Designing a nanobody against a PadR family regulator

The target is a PadR family transcriptional regulator from Flavobacterium, possibly a single domain of it: MKPEEIISWIFLALGISSKNEAVGYERISQIADGINHAIPTHKEIQFSINWLISKNLVSKNDKKYSLSENGKILFSKSEIKSQILLSLWKELEHEIKLLNSDIA

The starting nanobody, numbered sequentially along its chain, is: QVQLVESGGGLVQAGGTLKLSCAASGSIRYISITAWYRQAPGKQRELVASINIIGKPYYADSVKGRFTISKDNAENTLYLRMNSLKPEDTAVYYCKASVFVGGDLTDYWGQGTQVTVSS

Folding the sequences together gives this model.
């Protein structure tokens, strides 16, 4: 998978799983697996989380993660366009590509 | 609530073909219909085939080369084409979906569709 596809996959998992409270890596991995029927590696989760924090889309508190205010706005913008899970993932990937002139 | 409806089962002679469909109905948000399972009398339910959201399939060894899983994400519909059917394929076939509600993943099962392969 390309970096933007991985980042968007993890962002989708986090957006779904952290609606009520911040969540850790295990929960993110469980939801990501539910989405794609594939367990993300620790490296994939870590890279994605770090990138999302660097873009102020994800907030960290004591090894738990949730969407930042900007992250919630981006997620909701994509949800308005589609509520079909694959289409939502691909819309988030598009938005992440637009933000990411720095990923080679 | 999500309701999964399987169709396409029935009685077929050995060597025959069937196509199963599974469609979701009800309030459908954040659903992924990903797998076919089967359960023969006196046996445990077993995975037959699965497909991830991007379309990569997996097959149990007993059906590999004979069965084809596919999905239509726009219609939230999962398919199983079963070729070269054998009497040992006789079972109730179930589809499985995962639905994301309130930050939680919940699995739903269909009621099943009977496939009977006569020799």
């Amino acid at each position: 998978m390309k970096p933007e596809e991985i980042i968007s996959w993890i962002f989708l998992a986090l957006g779904i799983s952290s609606k009520n409270e911040a969540v850790g890596y295990e929960r993110i991995s469980q939801i990501a697996d539910g989405i794609n029927h594939a367990i993300p590696t620790h490296k994939e989760i870590q890279f994605s989380i770090n990138w999302l924090i660097s873009k102020n889309l994800v907030s960290k508190n004591d090894k738990k993660y949730s969407l930042s205010e900007n992250g919630k706005i981006l997620f909701s913008k994509s949800e308005i366009k589609s509520q079909i899970l694959l289409s939502l993932w691909k819309e988030l990937e598009h938005e992440i590509k637009l933000l990411n002139s720095d990923i080679a | 609530q999500v309701q999964l409806v399987e169709s396409g089962g029935g009685l077929v002679q050995a060597g025959g073909t069937l196509k199963l469909s599974c469609a979701a109905s009800g309030s459908i948000r954040y659903i992924s219909i990903t797998a076919w399972y089967r359960q023969a009398p006196g046996k445990q339910r077993e995975l037959v085939a699965s497909i991830n959201i991007i379309g990569k399939p997996y097959y149990a060894d007993s059906v590999k080369g004979r069965f084809t899983i596919s999905k239509d994400n726009a219609e939230n519909t999962l398919y199983l084409r079963m070729n070269s059917l054998k009497p040992e394929d006789t079972a109730v076939y179930y589809c499985k979906a995962s639905v994301f509600v309130g930050g939680d993943l919940t699995d739903y099962w269909g009621q099943g569709t009977q496939v009977t392969v006569s020799s």

All structures and effects on binding here are a model's predictions, not measurements.

Problem: Is the combination R29K, S32R, G102R and D104A predicted to harm or help the complex?

Solution: Harm it. These CDR1 and CDR3 mutations add positive charge, but neither the candidate nor the starting design docks reliably, so contacts offer no explanation. The starting sequence remains the working design.

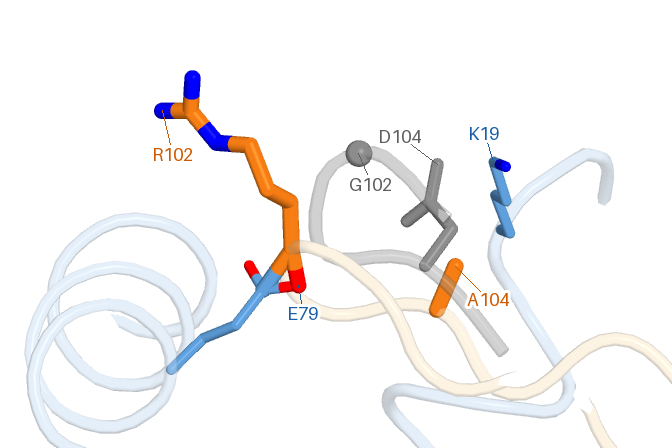
G102R and D104A near target K19 and E79, with the old binder overlaid on the new pose; old side chains are gray, new ones orange and target residues blue. These views use one predicted model apiece and draw its polar contacts as dashes; the text counts only contacts that most of the models share.

Problem: Does I54K, in CDR2, tend to improve or spoil predicted binding?

Solution: It seems to do neither. The nanobody's placement stays uncertain with either residue, and the mutation is dropped.

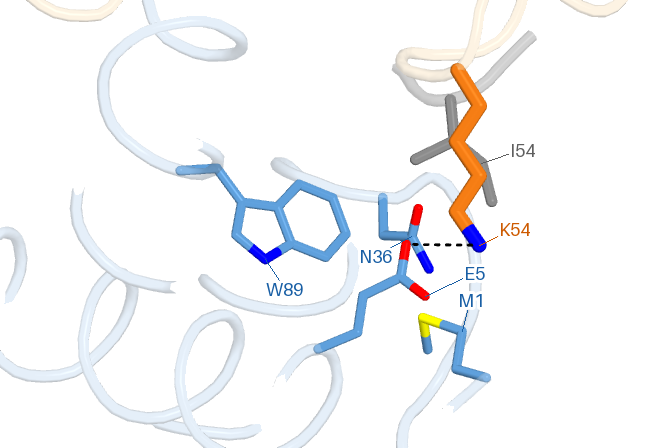
I54K with target M1, E5, N36 and W89.

Problem: How should I28T, in CDR1, rank against the working design in predicted binding?

Solution: Far above it. The nanobody now settles into a credible pose, yet T28 makes no consistent contact with the target. The smaller, polar residue may act indirectly, through the loop's shape. This becomes the working design.

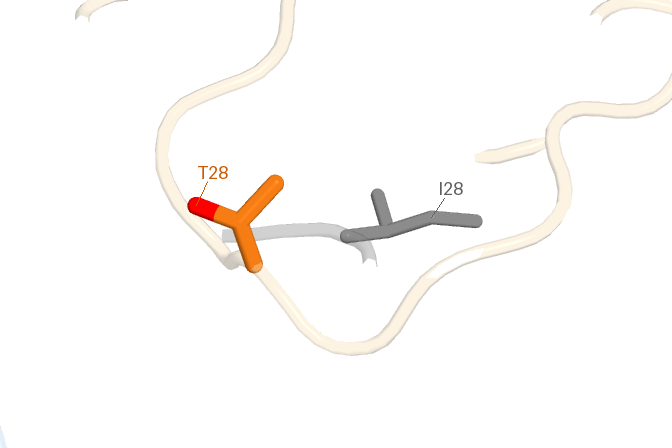
I28T, with no target residue close enough to draw.

Problem: Is R29V, in CDR1, harmful or helpful to the modelled complex?

Solution: Harmful. R29 forms a salt bridge with target E79, hydrogen bonds to the backbone of E79, S82 and L85, and rests against I84. Valine only lies against target Q83, probably being too short and nonpolar to do the same job. R29 stays.

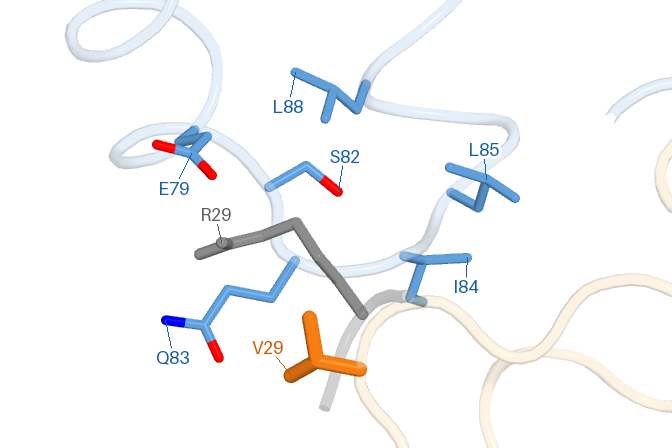
R29V with target E79, S82, Q83, I84 and L85.

Problem: Do S32L in CDR1 and G103A in CDR3 together improve or spoil predicted binding?

Solution: They improve it. Where serine grazes target I35 and L85, leucine sits against G34 and I35. A103 meets target S17, replacing glycine's backbone hydrogen bond to target R27. The added nonpolar contact may outweigh the accompanying loss of binder R29's salt bridge, though neither mutation can be credited alone. Both enter the working design.

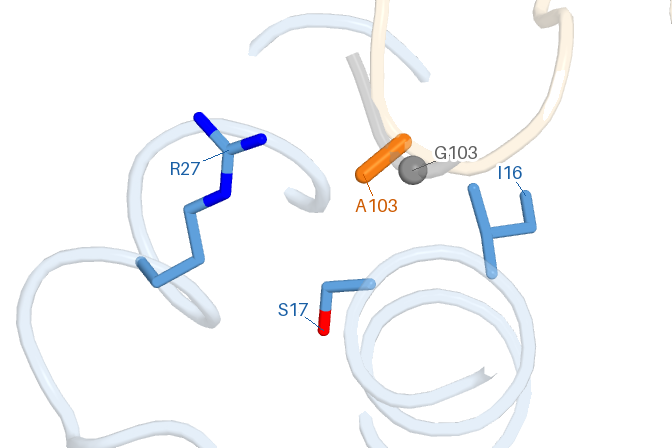
G103A with target I16, S17 and R27.

Problem: Where should L32S with I54K rank against the working design in predicted binding?

Solution: Far below it. The candidate gives up L32's contact with target G34 and I35, and I54's light touch on N36, L86 and W89. No reliable pose remains to show which matters more. Neither mutation is kept.

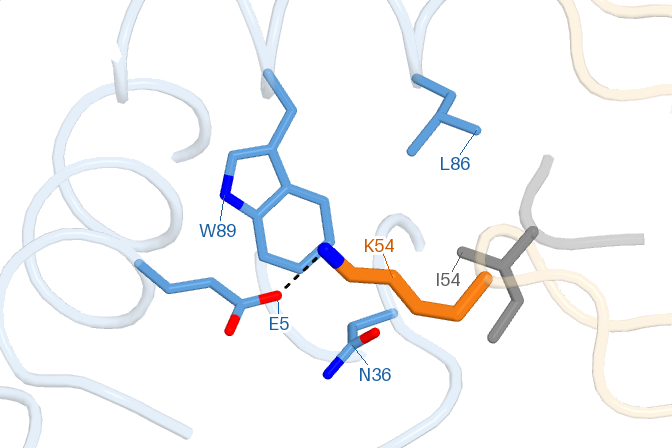
I54K with target E5, N36, L86 and W89.

Problem: Are I31L and L32S in CDR1, I54L in CDR2 and T106I in CDR3 jointly harmful or helpful in the model?

Solution: Very harmful. L54 rests on target W89, but S32 only brushes L85, L31 stays marginal and I106 makes no lasting contact. Binder R29 regains its salt bridge but loses hydrogen bonds to the backbone of target E79 and S82, and approaches the similarly charged K19. A disturbed CDR1 may be responsible. All four are discarded.

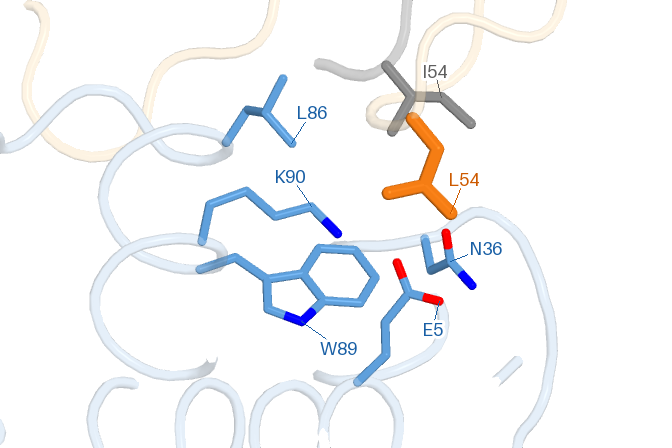
I54L with target E5, N36, L86, W89 and K90.

Problem: Does L32P with F100I, in CDR3, tend to improve or spoil predicted binding?

Solution: It spoils it badly, leaving no dependable pose. Binder F100 normally covers target I16, I31 and L85, and L32 covers G34 and I35. Isoleucine may not span the ring's hydrophobic patch, and proline may distort CDR1. The working design stands.

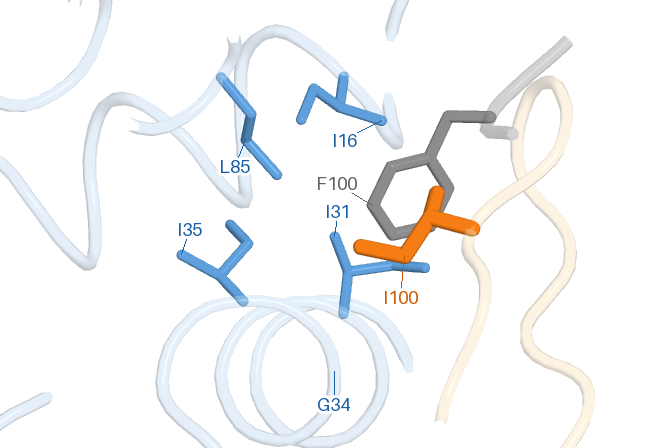
F100I with target I16, I31, G34, I35 and L85.

Problem: How should I54K alone now rank in predicted binding?

Solution: Below the working design. Lysine hydrogen bonds to target N36, but loses isoleucine's slight contact with L86 and W89 and finds no acidic partner. Binder I33 and N52 gain contact with target H37, so the contacts do not clearly explain the decline. I54 stays.

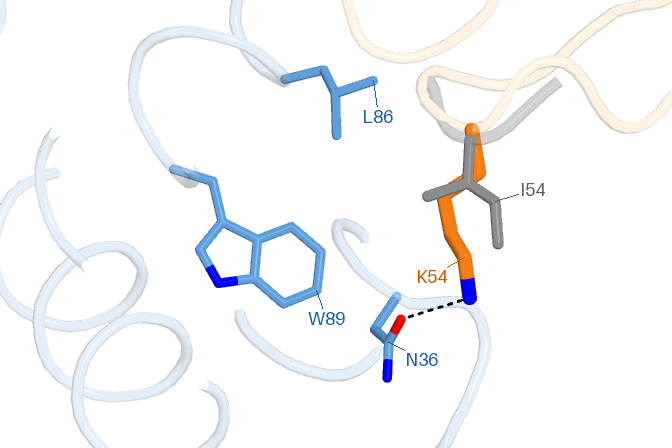
I54K with target N36, L86 and W89.

Problem: Is the combination L32S, I54K, Y58R and T106V predicted to harm or help the complex?

Solution: Help it. In CDR2, R58 lies against target H37 and hydrogen bonds to its side chain and backbone, where tyrosine had no stable contact. S32 swaps leucine's packing for hydrogen bonds to the backbone of target G34 and I35. K54 pairs with target E5 and rests on W89, despite the positive K90 nearby.

L32S with I54K fared much worse by themselves, so the difference lies in Y58R, T106V or both. R58 is the likelier cause, since V106, like threonine, has no persistent contact. All four join the working design.

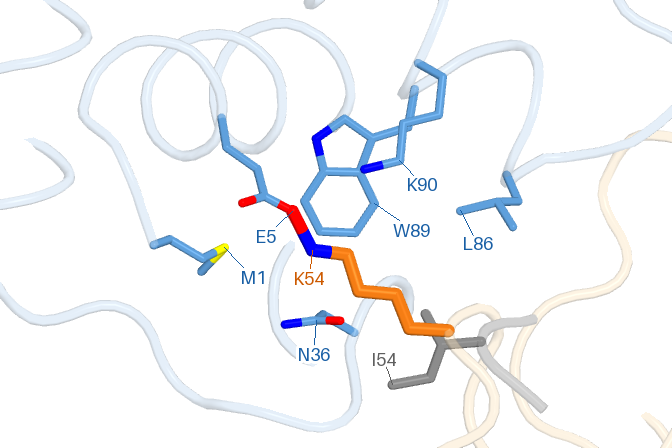
I54K with target E5, N36, L86, W89 and K90.

Problem: Does S50I, in CDR2, tend to improve or spoil predicted binding?

Solution: It spoils it severely. Serine just reaches target H37, whereas isoleucine holds no contact. The pose moves, and binder R29 loses its hold on target S82, I84 and L85. The branched side chain may be too bulky here, and S50 stays.

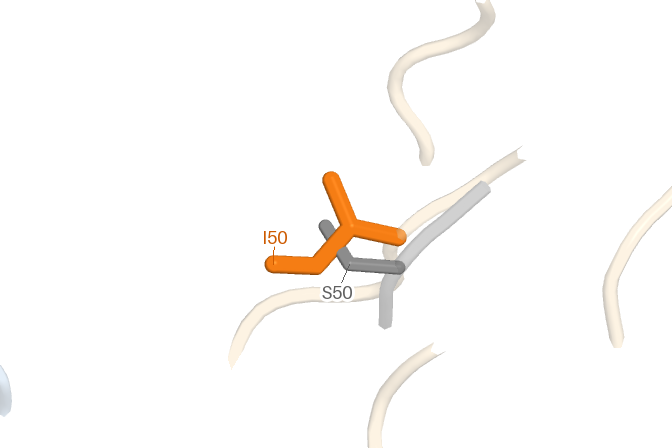
S50I, with the old binder overlaid on the new pose and no target residue within drawing range.

Problem: How should K56S, in CDR2, rank against the working design in predicted binding?

Solution: About level. Neither residue engages the target consistently, which probably explains why the charge matters little. K56 is retained.

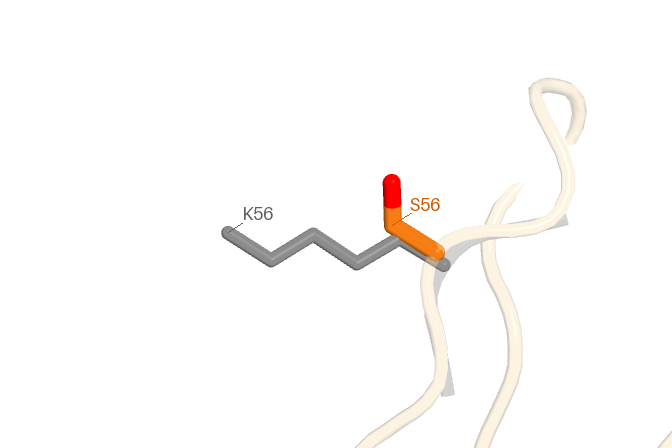
K56S, with no target residue near enough to show.

Problem: Is V101I, in CDR3, harmful or helpful to the modelled complex?

Solution: Neither; it is roughly neutral. Like valine, isoleucine has no regular contact with the target, so its extra carbon seems to add nothing. V101 remains.

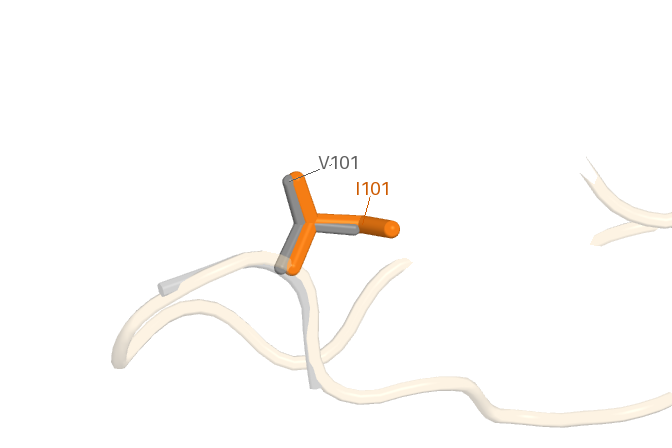
V101I, with no target residue within drawing range.

Problem: Do R29Q and L105F, in CDR1 and CDR3, improve or spoil predicted binding?

Solution: They spoil it greatly. F105 lies against target I31 and G34, where leucine only skims G34. But Q29 merely brushes target Q83, giving up arginine's bonds to the S82 and L85 backbone and its contact with I84. Binder R58 also loses a hydrogen bond to target H37. The earlier R29V result makes losing arginine the likelier cause. Both are rejected.

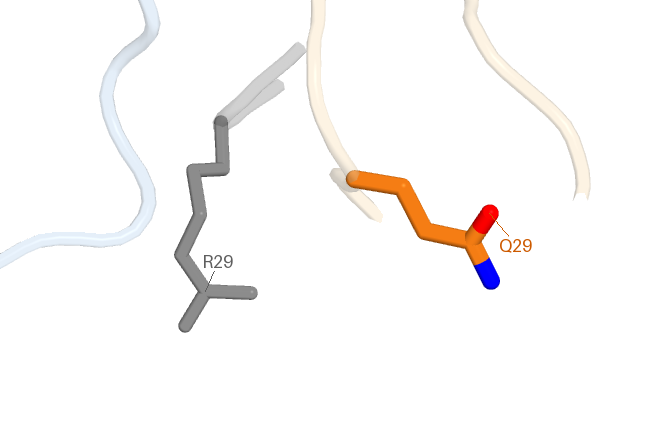
R29Q, with the old binder overlaid on the new pose and no target residue close enough to draw.

Problem: Where should F100M rank against the working design in predicted binding?

Solution: Far below it. Phenylalanine spans target I16, I31, G34, I35 and L85, while methionine retains only I16. The nanobody shifts, and its R29 lets go of the target's S82 to L85 loop and helix junction. A broad, rigid ring apparently fills this patch better than a flexible chain. F100 stays.

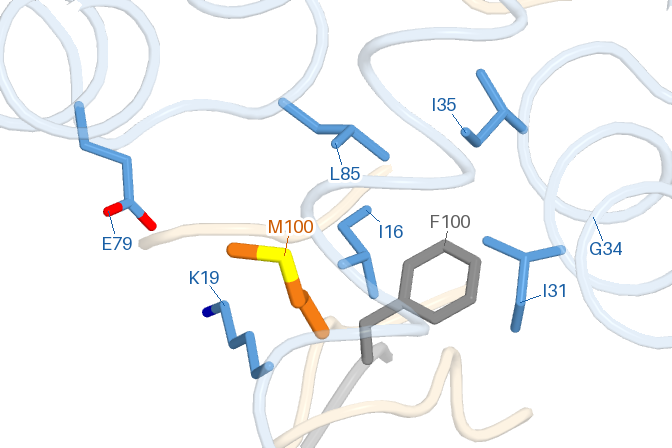
F100M with target I16, I31, G34, I35 and L85.

Problem: Are T34M in CDR1 and K54L in CDR2 together harmful or helpful in the model?

Solution: Roughly neutral. Neither T34 nor M34 holds a contact. L54 keeps lysine's contact with target W89, shedding both the attraction to E5 and the repulsion from K90, which may offset each other. Neither mutation is adopted.

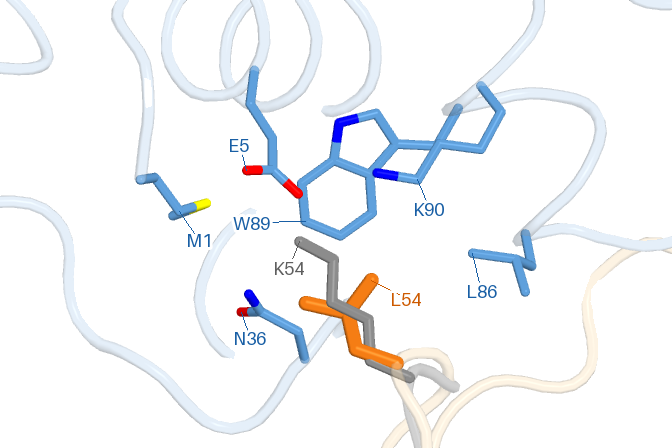
K54L with target E5, N36, W89 and K90.

The best design carries I28T, I54K, Y58R, G103A and T106V, with position 32 back to serine. It has a confidently modelled interface and is predicted to bind far better than the start: QVQLVESGGGLVQAGGTLKLSCAASGSTRYISITAWYRQAPGKQRELVASINIKGKPRYADSVKGRFTISKDNAENTLYLRMNSLKPEDTAVYYCKASVFVGADLVDYWGQGTQVTVSS

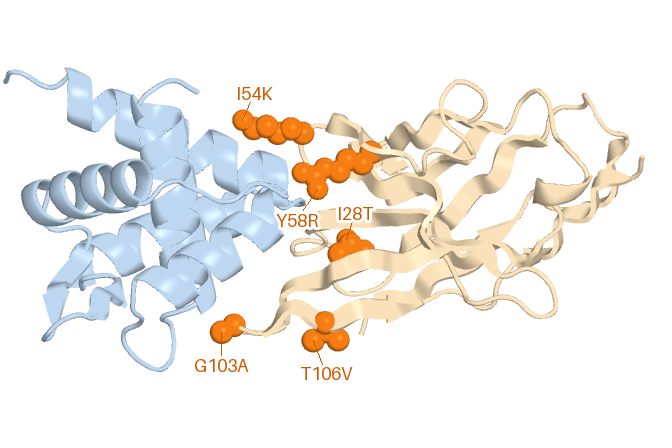
The final complex, with the target pale blue, the binder pale orange and side chains that differ from the start as orange spheres.

The predictions favor hydrophobic cover for the target's helices, supported by polar anchors. Binder F100 supplies a ring against target I16, I31, I35 and L85. Binder Y30 meets I16, L85 and L88 and hydrogen bonds to E79, while binder I53 covers L85, L86 and W89. The long R29 holds the target from S82 to L85, and binder S32, N52 and R58 hydrogen bond along target G34 to H37. Binder A103 touches target S17, and D104 pairs with target R27. Of these, Y30, N52 and I53 are never varied.

Threonine is strongly preferred to isoleucine at binder position 28, apparently indirectly. Position 54 seems to accept lysine or leucine against target W89 depending on its neighbors, and positions 56 and 101 tolerate the mutations tried. The predictions argue against shortening R29, removing the ring at 100 or adding bulk at 50.